# Fitting a minibinder strand into a fimbrial groove

A lone histidine sits on the rim of a long, largely hydrophobic groove. That groove is our site, and it belongs to a fimbrial protein from Erwiniaceae.

Here is the target, possibly one domain of the full protein: MPLVKHCRKSRACVLLLAAAALNLTPSDADTLLLNFTAFLVNGTCEFNLDKSHMNLGTTLATEMAAHTLVNPQPFELEIKNCTIAGVSNPIIRISGQGEMLDKWVFRNSSSTAQNIGVMLVNSAVPPTYASRALSPSDDISLTETGGNIDNQKLPFYAGLTCGDATQCANARGGQVVASVTFTLDFL

And here is our starting minibinder, 63 residues long: LFYYYSLSIEQFFQAYILPDGEDTAEARAKAEAELAALAAKSTTKRRLRFRNENGEEVEVELN

In silico complex, binder last:
């Protein structure tokens, strides 16, 4: 099976034109999709985010009070177009860089703000700081009798926090950047 | 023959926190410009991981 992770656009830039001629005809793209489907006996699902990039805005340091979730904004993870049924023990795993500031917050090391990060909550309604912060050790179970995960919409909120009073006293302004990966796993 | 796979997608968040005493229209415009520049570089990343015919785990970036 020709997997092109090492042959994507950056693979030997000189060979990109030859590979593009071989791999970028309209029928080549369709053939690749068919090969994935034929190889995956249980089929696949689609993951979609309604907002794959979220600007949580520009906020004042004075708005970063202790025990406060600032500007919580909703987003939704959708599982759809599944060609599989009857899977057992499907879960959503959450991963990303972060730290504990009384609540787990996600933040990449490229962030220039200090003691400030993104608190993630699995909720259909606007959360507060008291809400349960998601962390990399958390899984969201999708287990159902019969395992039908198609057309599932998982609601989330993301907001900013500096944590408790001790952590917030050391907070410094700057940019907050966070990348969070949602992984659909089975078993 | 059984196949293993997992599917992942990356969510990206960004914000800017202005220090005390620096809340001006100019500072906010600069912060928003930096956020917009970073947003222009980001793309949604989807990955499929599965086991091929040789039993090797392979990861493919979708789109």
């Amino acid at each position: 099976m020709p997997l092109v992770k090492h042959c994507r656009k950056s693979r030997a830039c000189v060979l990109l034109l030859a590979a593009a001629a071989l791999n970028l005809t309209p029928s080549d793209a369709d053939t690749l999709l068919l090969n994935f489907t034929a190889f995956l006996v249980n089929g696949t699902c689609e993951f979609n985010l309604d907002k794959s990039h979220m600007n949580l805005g520009t906020t004042l340091a004075t708005e970063m009070a202790a025990h406060t979730l600032v500007n919580p904004q909703p987003f939704e993870l959708e599982i759809k177009n599944c060609t599989i049924a009857g899977v057992s023990n499907p879960i959503i795993r959450i991963s990303g860089q972060g730290e504990m500031l009384d609540k787990w917050v996600f933040r990449n090391s490229s962030s220039t703000a200090q003691n400030i990060g993104v608190m993630l909550v699995n909720s259909a309604v606007p959360p507060t700081y008291a809400s349960r912060a998601l962390s990399p050790s958390d899984d969201i179970s999708l287990t159902e009798t019969g395992g039908n995960i198609d057309n599932q919409k998982l609601p989330f909120y993301a907001g900013l926090t500096c944590g408790d009073a001790t952590q917030c006293a050391n907070a410094r302004g700057g940019q907050v950047v966070a990348s969070v990966t949602f992984t659909l796993d089975f078993l | 023959l059984f196949y293993y796979y997992s599917l992942s997608i990356e969510q990206f968040f960004q914000a800017y926190i202005l220090p005390d005493g620096e809340d001006t229209a100019e500072a906010r415009a600069k912060a928003e410009a930096e956020l917009a520049a970073l947003a222009a570089k980001s793309t949604t990343k989807r990955r499929l991981r599965f086991r091929n015919e040789n039993g090797e785990e392979v990861e493919v970036e979708l789109n």

Every structure we discuss is computed, and every effect on binding is a model's judgment of the interface rather than a measurement.

The binder lays its first strand along the groove, making backbone hydrogen bonds to both walls. Binder residues 7, 9, 11, 13, 15 and 17 face into the groove, while a binder helix passes the target's histidine, H53. We compare each candidate with the working design, the best so far, and carry replacements forward only when they improve the prediction.

## L1I+I9T

Binder L1, in the terminal loop, has no lasting target contact, while I9 rests against target F47, N48 and L49. With both replaced, predicted binding is about the same. Threonine gives up N48 but keeps the other neighbors and the backbone bond to target F182, perhaps because it shares isoleucine's strand-friendly branching.

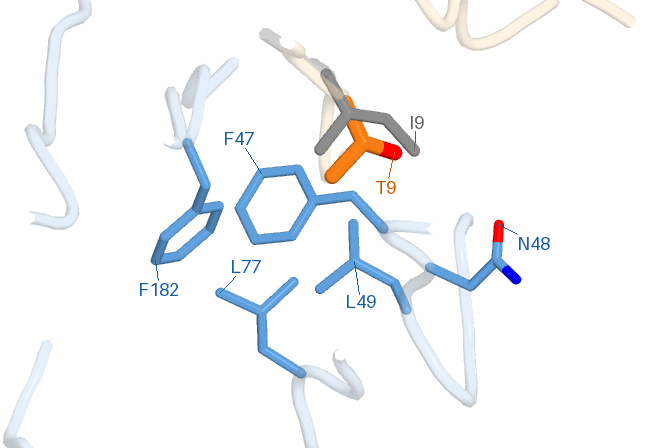
I9T, with the old side chain in gray, the new one in orange, and target residues including F47, N48 and L49 in blue. In every panel, a dashed line is a polar contact in that particular model; the description keeps to bonds found in a majority of the models.

## Y3H+R46K

The binder's loop residue Y3 touches target L40 and V41. R46, on its second strand, hydrogen-bonds to target N48 and the backbone of F47. The pair is computed to be roughly neutral. Histidine lets the loop contacts go, while lysine preserves the hydrogen bonds, suggesting that either positive side chain can serve.

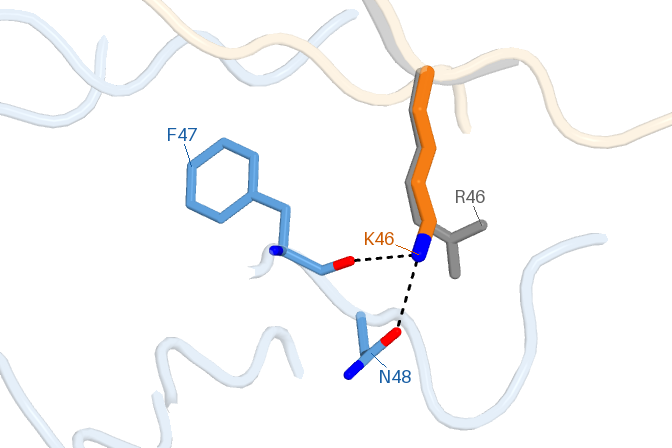
R46K beside target F47 and N48.

## E53F

Binder E53 lies in a loop with no regular partner on the target. By the model, this candidate is about as likely to bind as the working design. Phenylalanine finds no partner either, which probably explains the indifference.

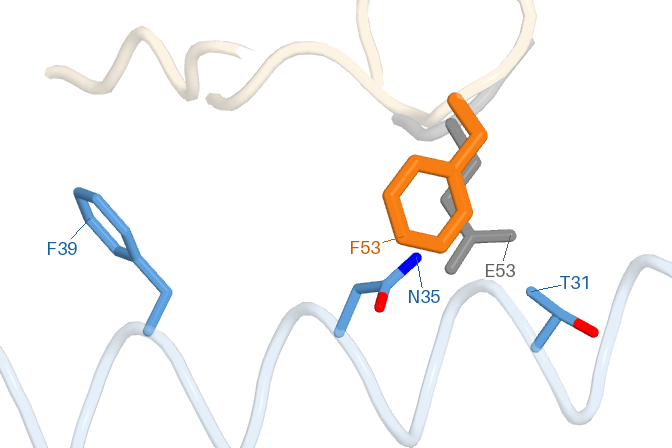
E53F with target T31, N35 and F39.

## E10L+A39F

On the binder's first strand, E10 hydrogen-bonds to target S179, and on its helix, A39 meets target H53. This candidate is predicted to bind more weakly. Both new side chains keep those neighbors, but leucine's cannot hydrogen-bond. Lost polarity or the added bulk of phenylalanine could be responsible, and we cannot separate them here.

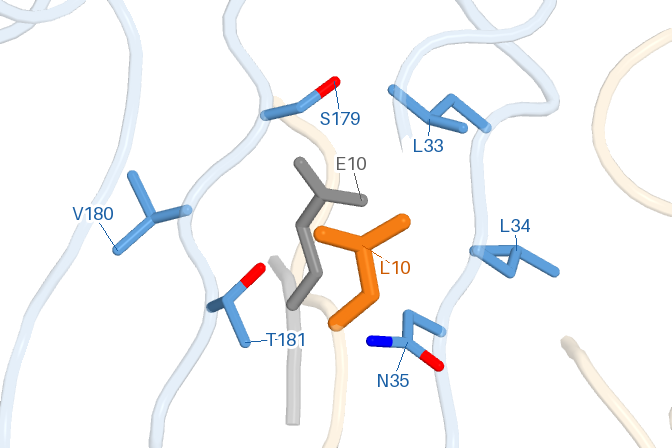
E10L with target S179, V180 and T181.

## L7H+Q11Y

Binder L7 lies against target E46 and F47. Q11 reaches among target L49, M54, F75 and F182 and bonds to the backbone of K51 and S52. Expected binding hardly changes.

Histidine adds a hydrogen bond to the target's F47 backbone. Tyrosine loses glutamine's side-chain bonds but picks up contacts including target H53 and L77, so gains and losses may cancel.

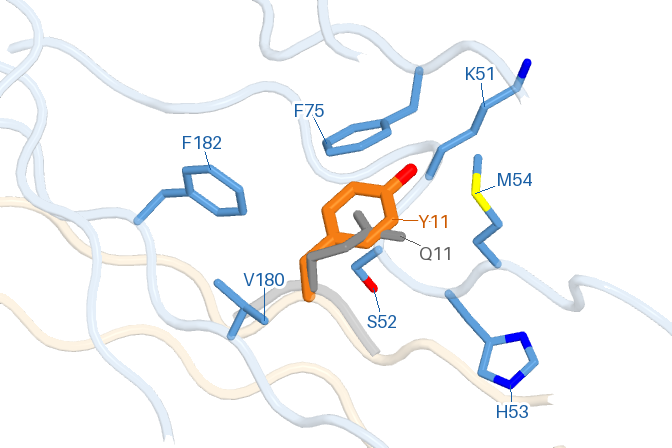
Q11Y among target K51, S52, H53, F75 and F182.

## Q14M

Binder Q14 hydrogen-bonds to target H53, while its backbone pairs with target M54 and L56. The methionine version is predicted to bind more tightly and becomes our working design.

The bond to H53 disappears, but methionine lies along target H53 and N55 with the backbone pairing intact. A flexible, nonpolar chain may suit this rim because it costs less to shed its surrounding water. A new hydrogen bond from binder E34 to target Q175 could also contribute.

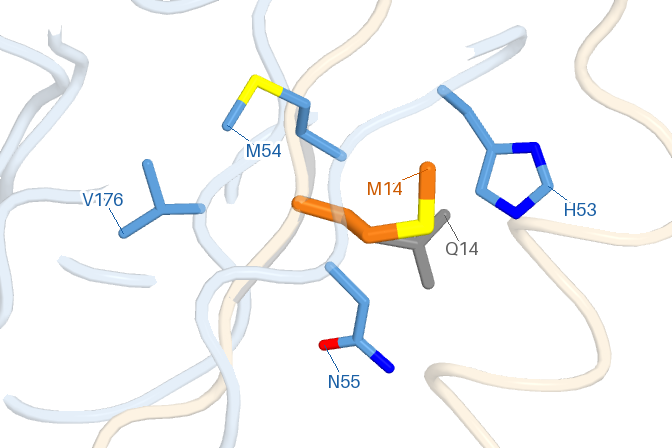
Q14M beside target H53, M54 and N55.

## F13I+A15H

Binder F13 fills a hydrophobic pocket that includes target M54, F75, V118 and L120. Further along, little A15 sits against target L56 and L160. This candidate is expected to be a much weaker binder.

Isoleucine reaches less of the pocket, histidine makes new hydrogen bonds to target L56, G57 and T59, and the binder shifts position. One plausible reading is that histidine is too large for alanine's space, though neither replacement is tested alone. Notice that added hydrogen bonds do not guarantee a better prediction.

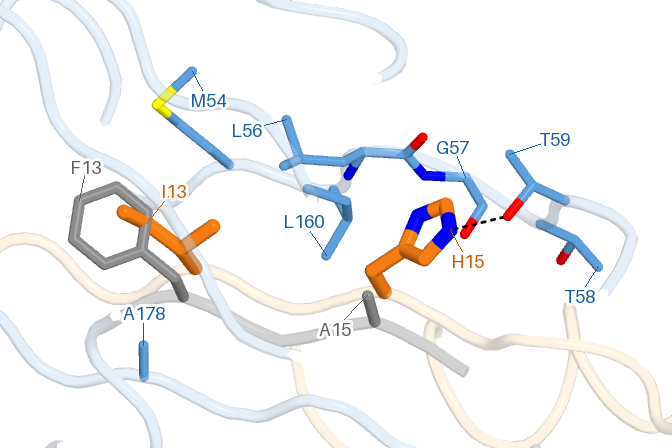
F13I+A15H with target M54, L56, G57, T59 and L160.

## F12W+F13I

Now the same pocket replacement comes with a change at binder F12, which touches target S179. The combination is computed to be favorable, and we keep both alongside Q14M.

Tryptophan spans the groove from target H53 to V177 and S179, and its backbone gains a bond to S52. Isoleucine again fills less of the pocket, so the broad ring may be compensating. This also casts suspicion on A15H in the previous candidate.

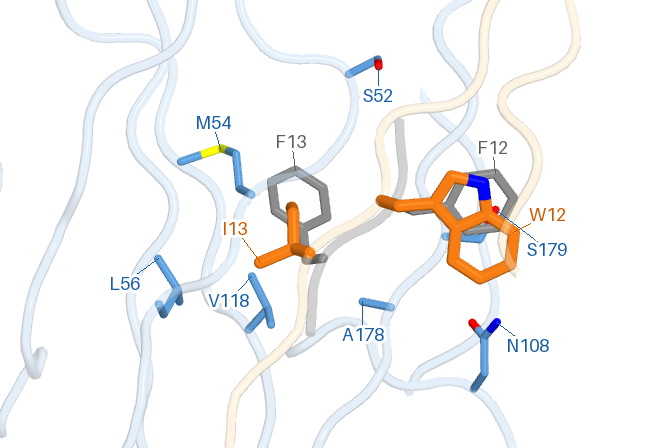
F12W+F13I with target S52, M54, L56, V118 and S179.

## L38V

From the binder's helix, L38 leans on target V177. Shortening it leaves predicted binding essentially unchanged. Valine still reaches V177, so leucine's extra length appears dispensable.

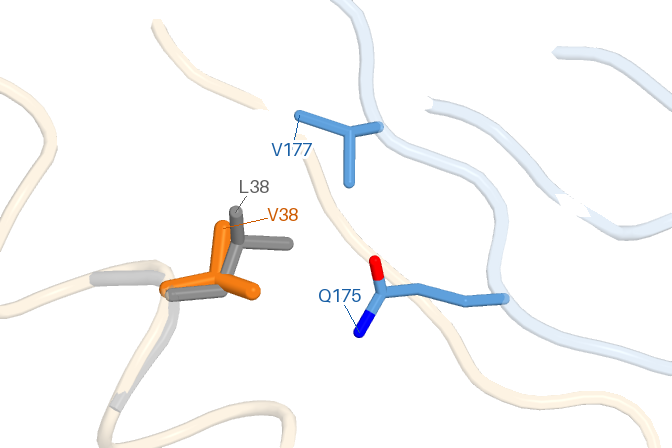
L38V near target Q175 and V177.

## M14D

In the working design, binder M14 now makes steady contact only through its backbone, with target M54 and L56. Aspartate makes the design less likely to bind, by the model.

It restores a hydrogen bond to target H53, while the backbone bond between binder S42 and that histidine disappears. Both polar residues tried here bond to H53, yet both trail methionine. The position may prefer a nonpolar chain, and aspartate is also generally a poor strand former.

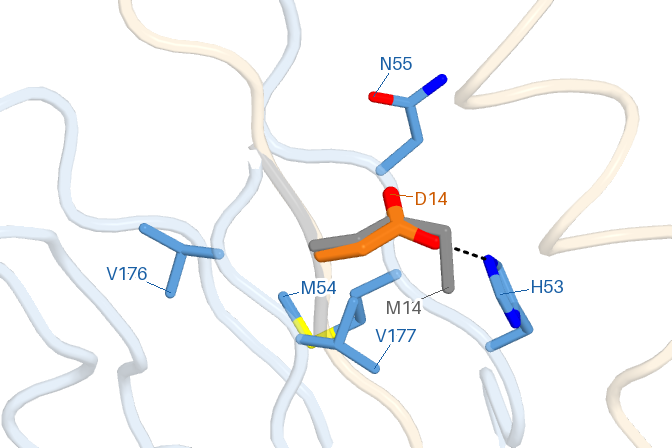
M14D beside target H53, M54 and N55.

## S42T

That same binder S42 sits in a loop, with its backbone bond to target H53. Threonine brings no clear change in computed binding. It keeps the bond and adds another to H53, which may merely replace one previously made with water.

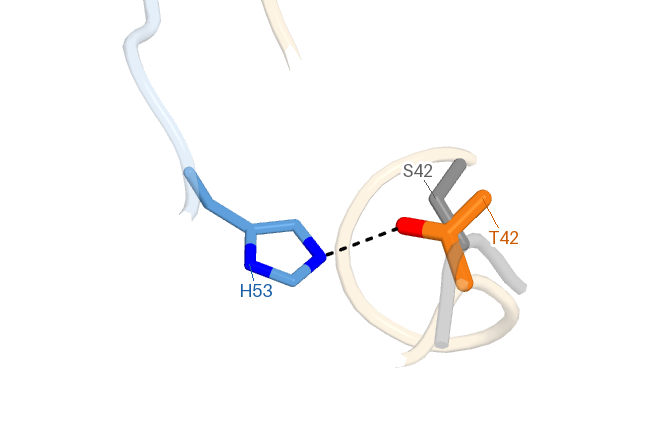
S42T next to target H53.

## A39E

On the binder's helix, A39 now only grazes target H53. The candidate is expected to bind about as well as the working design. Glutamate makes fuller contact with the histidine, but that apparently adds little.

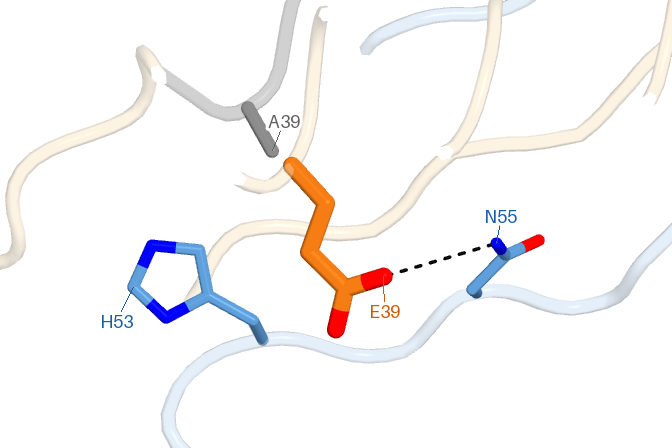
A39E with target H53 and N55.

## E34D+R46D

The binder's helical E34 just brushes target Q175, whereas R46 holds its hydrogen bonds to target F47 and N48. Together, these replacements are computed to be strongly unfavorable.

Binder D34 remains marginal, and D46 loses arginine's bonds. Aspartate is short and cannot donate hydrogen bonds as arginine and lysine do. Position 46 is therefore the likelier cause, although the pairing prevents a firm assignment.

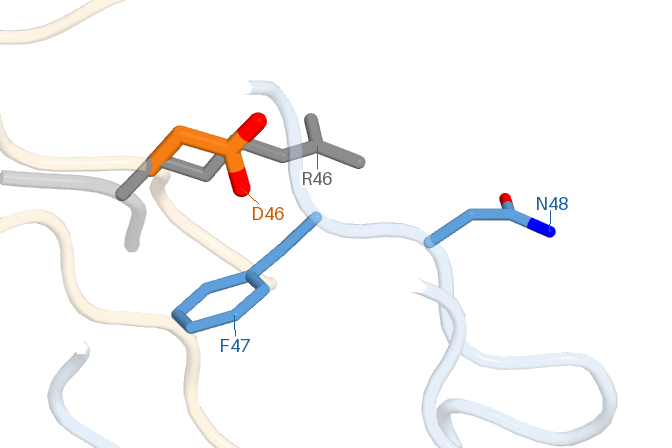
R46D beside target F47 and N48.

## E10I

At this point binder E10 makes only glancing contacts, with target L49, S52, V180 and T181. With isoleucine, the design is predicted to bind more weakly.

The new side chain touches target S179, and binder R46 loses its bond to the F47 backbone. Both candidates with a hydrophobic residue at position 10 have fallen behind, suggesting that polarity or charge matters. The earlier bond to S179 cannot be the whole explanation, since the working design already lacks it.

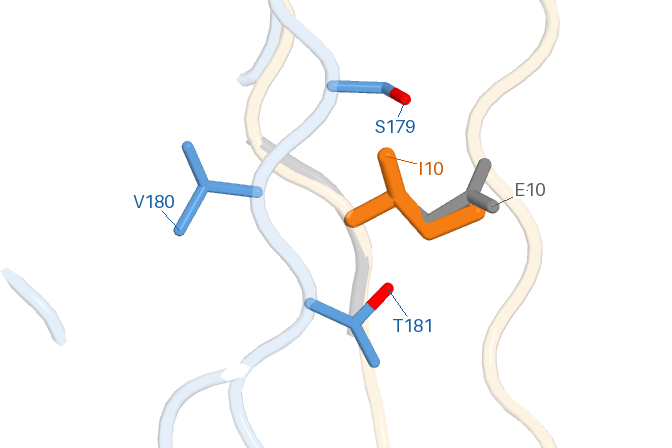
E10I with target S179, V180 and T181.

## Y4D+I13Y

The binder's loop residue Y4 skims target F39, N42 and D185, while I13 contacts target M54, L56, V118 and A158. We get a design expected to be a stronger binder, and both replacements go forward.

Aspartate has no stable target contact. Tyrosine gives up L56 but reaches target L120, A178 and V180, recovering much of what phenylalanine once touched. Better filling of the pocket is a reasonable explanation, though Y4D may contribute.

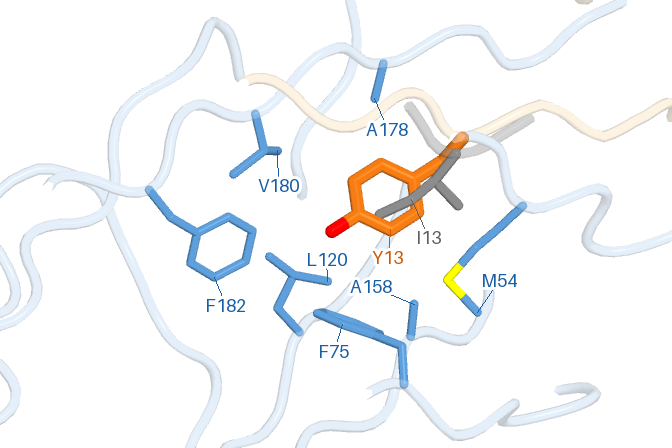
I13Y among target M54, L120, A158, A178 and V180.

## Q11S+Y16L

Binder Q11 nestles among target L49, S52, F75 and F182 and bonds to the K51 backbone. Along the same strand, Y16 covers target G174 and Q175. By the model, this candidate is less likely to bind.

Leucine preserves tyrosine's contacts, but serine retains only the backbone pairing with target V180. The likely cost is the space left empty at position 11.

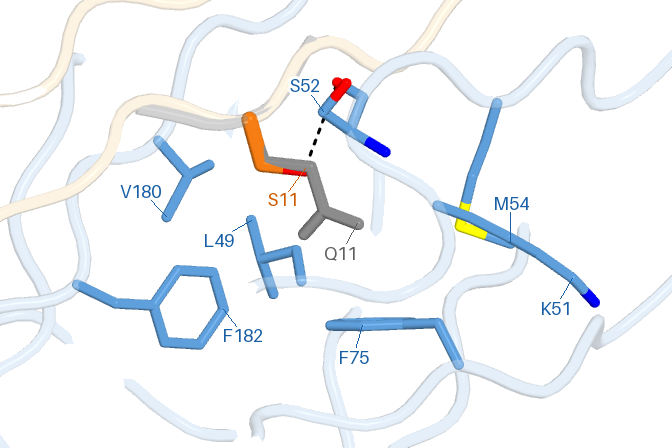
Q11S with target L49, K51, S52, F75 and F182.

## F2H+Q11Y

Binder F2, in the terminal loop, touches target F39, and Q11 occupies the niche we just described. Predicted binding stays about level, so the working design stands.

Histidine loses the F39 contact. Tyrosine trades target F75 and F182 for H53 and M54, and bonds to the backbone of K51 and H53. Position 11 seems able to use different partners, provided its side chain can reach them.

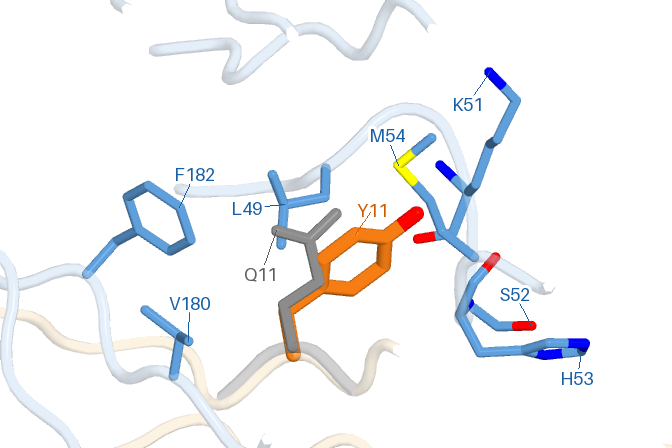
Q11Y among target L49, K51, S52, H53 and M54.

## The design with Y4D+F12W+F13Y+Q14M

Our best design overall is this one: LFYDYSLSIEQWYMAYILPDGEDTAEARAKAEAELAALAAKSTTKRRLRFRNENGEEVEVELN

It is predicted to bind much more tightly than the starting design, and the model is confident in its interface.

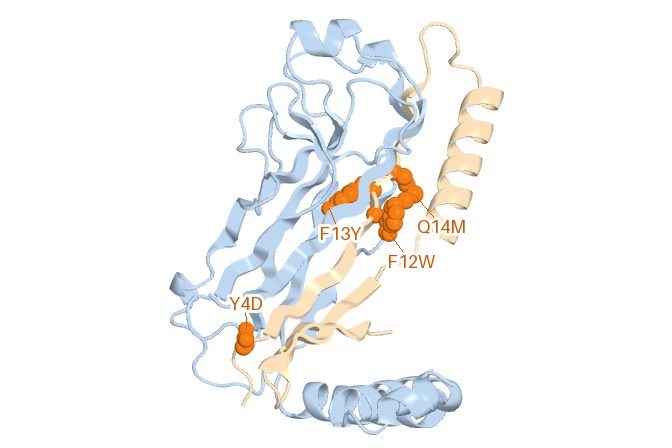
The whole complex, with the target in pale blue, the binder in pale orange, and the side chains of Y4D+F12W+F13Y+Q14M as orange spheres.

So what does this target want? The predictions favor a long strand, roughly binder residues 5 to 18, paired with both walls of the groove. Facing inward, they favor a side chain with reach at 11, such as glutamine or tyrosine, an aromatic ring at 13, and a small residue at 15. Along the rim, they favor glutamate at 10, tryptophan at 12 and methionine at 14. Binder position 46 appears to need a long, positive hydrogen-bond donor for target F47 and N48. The preferences at 10 and 14 rest on single replacements, while the others are inferred from pairs.

Extra contacts from binder positions 39 and 42 to the target's histidine offer little computed benefit. The predictions argue against a hydrophobic residue at 10, a very short one at 11, bulk at 15, and aspartate at 14 or 46.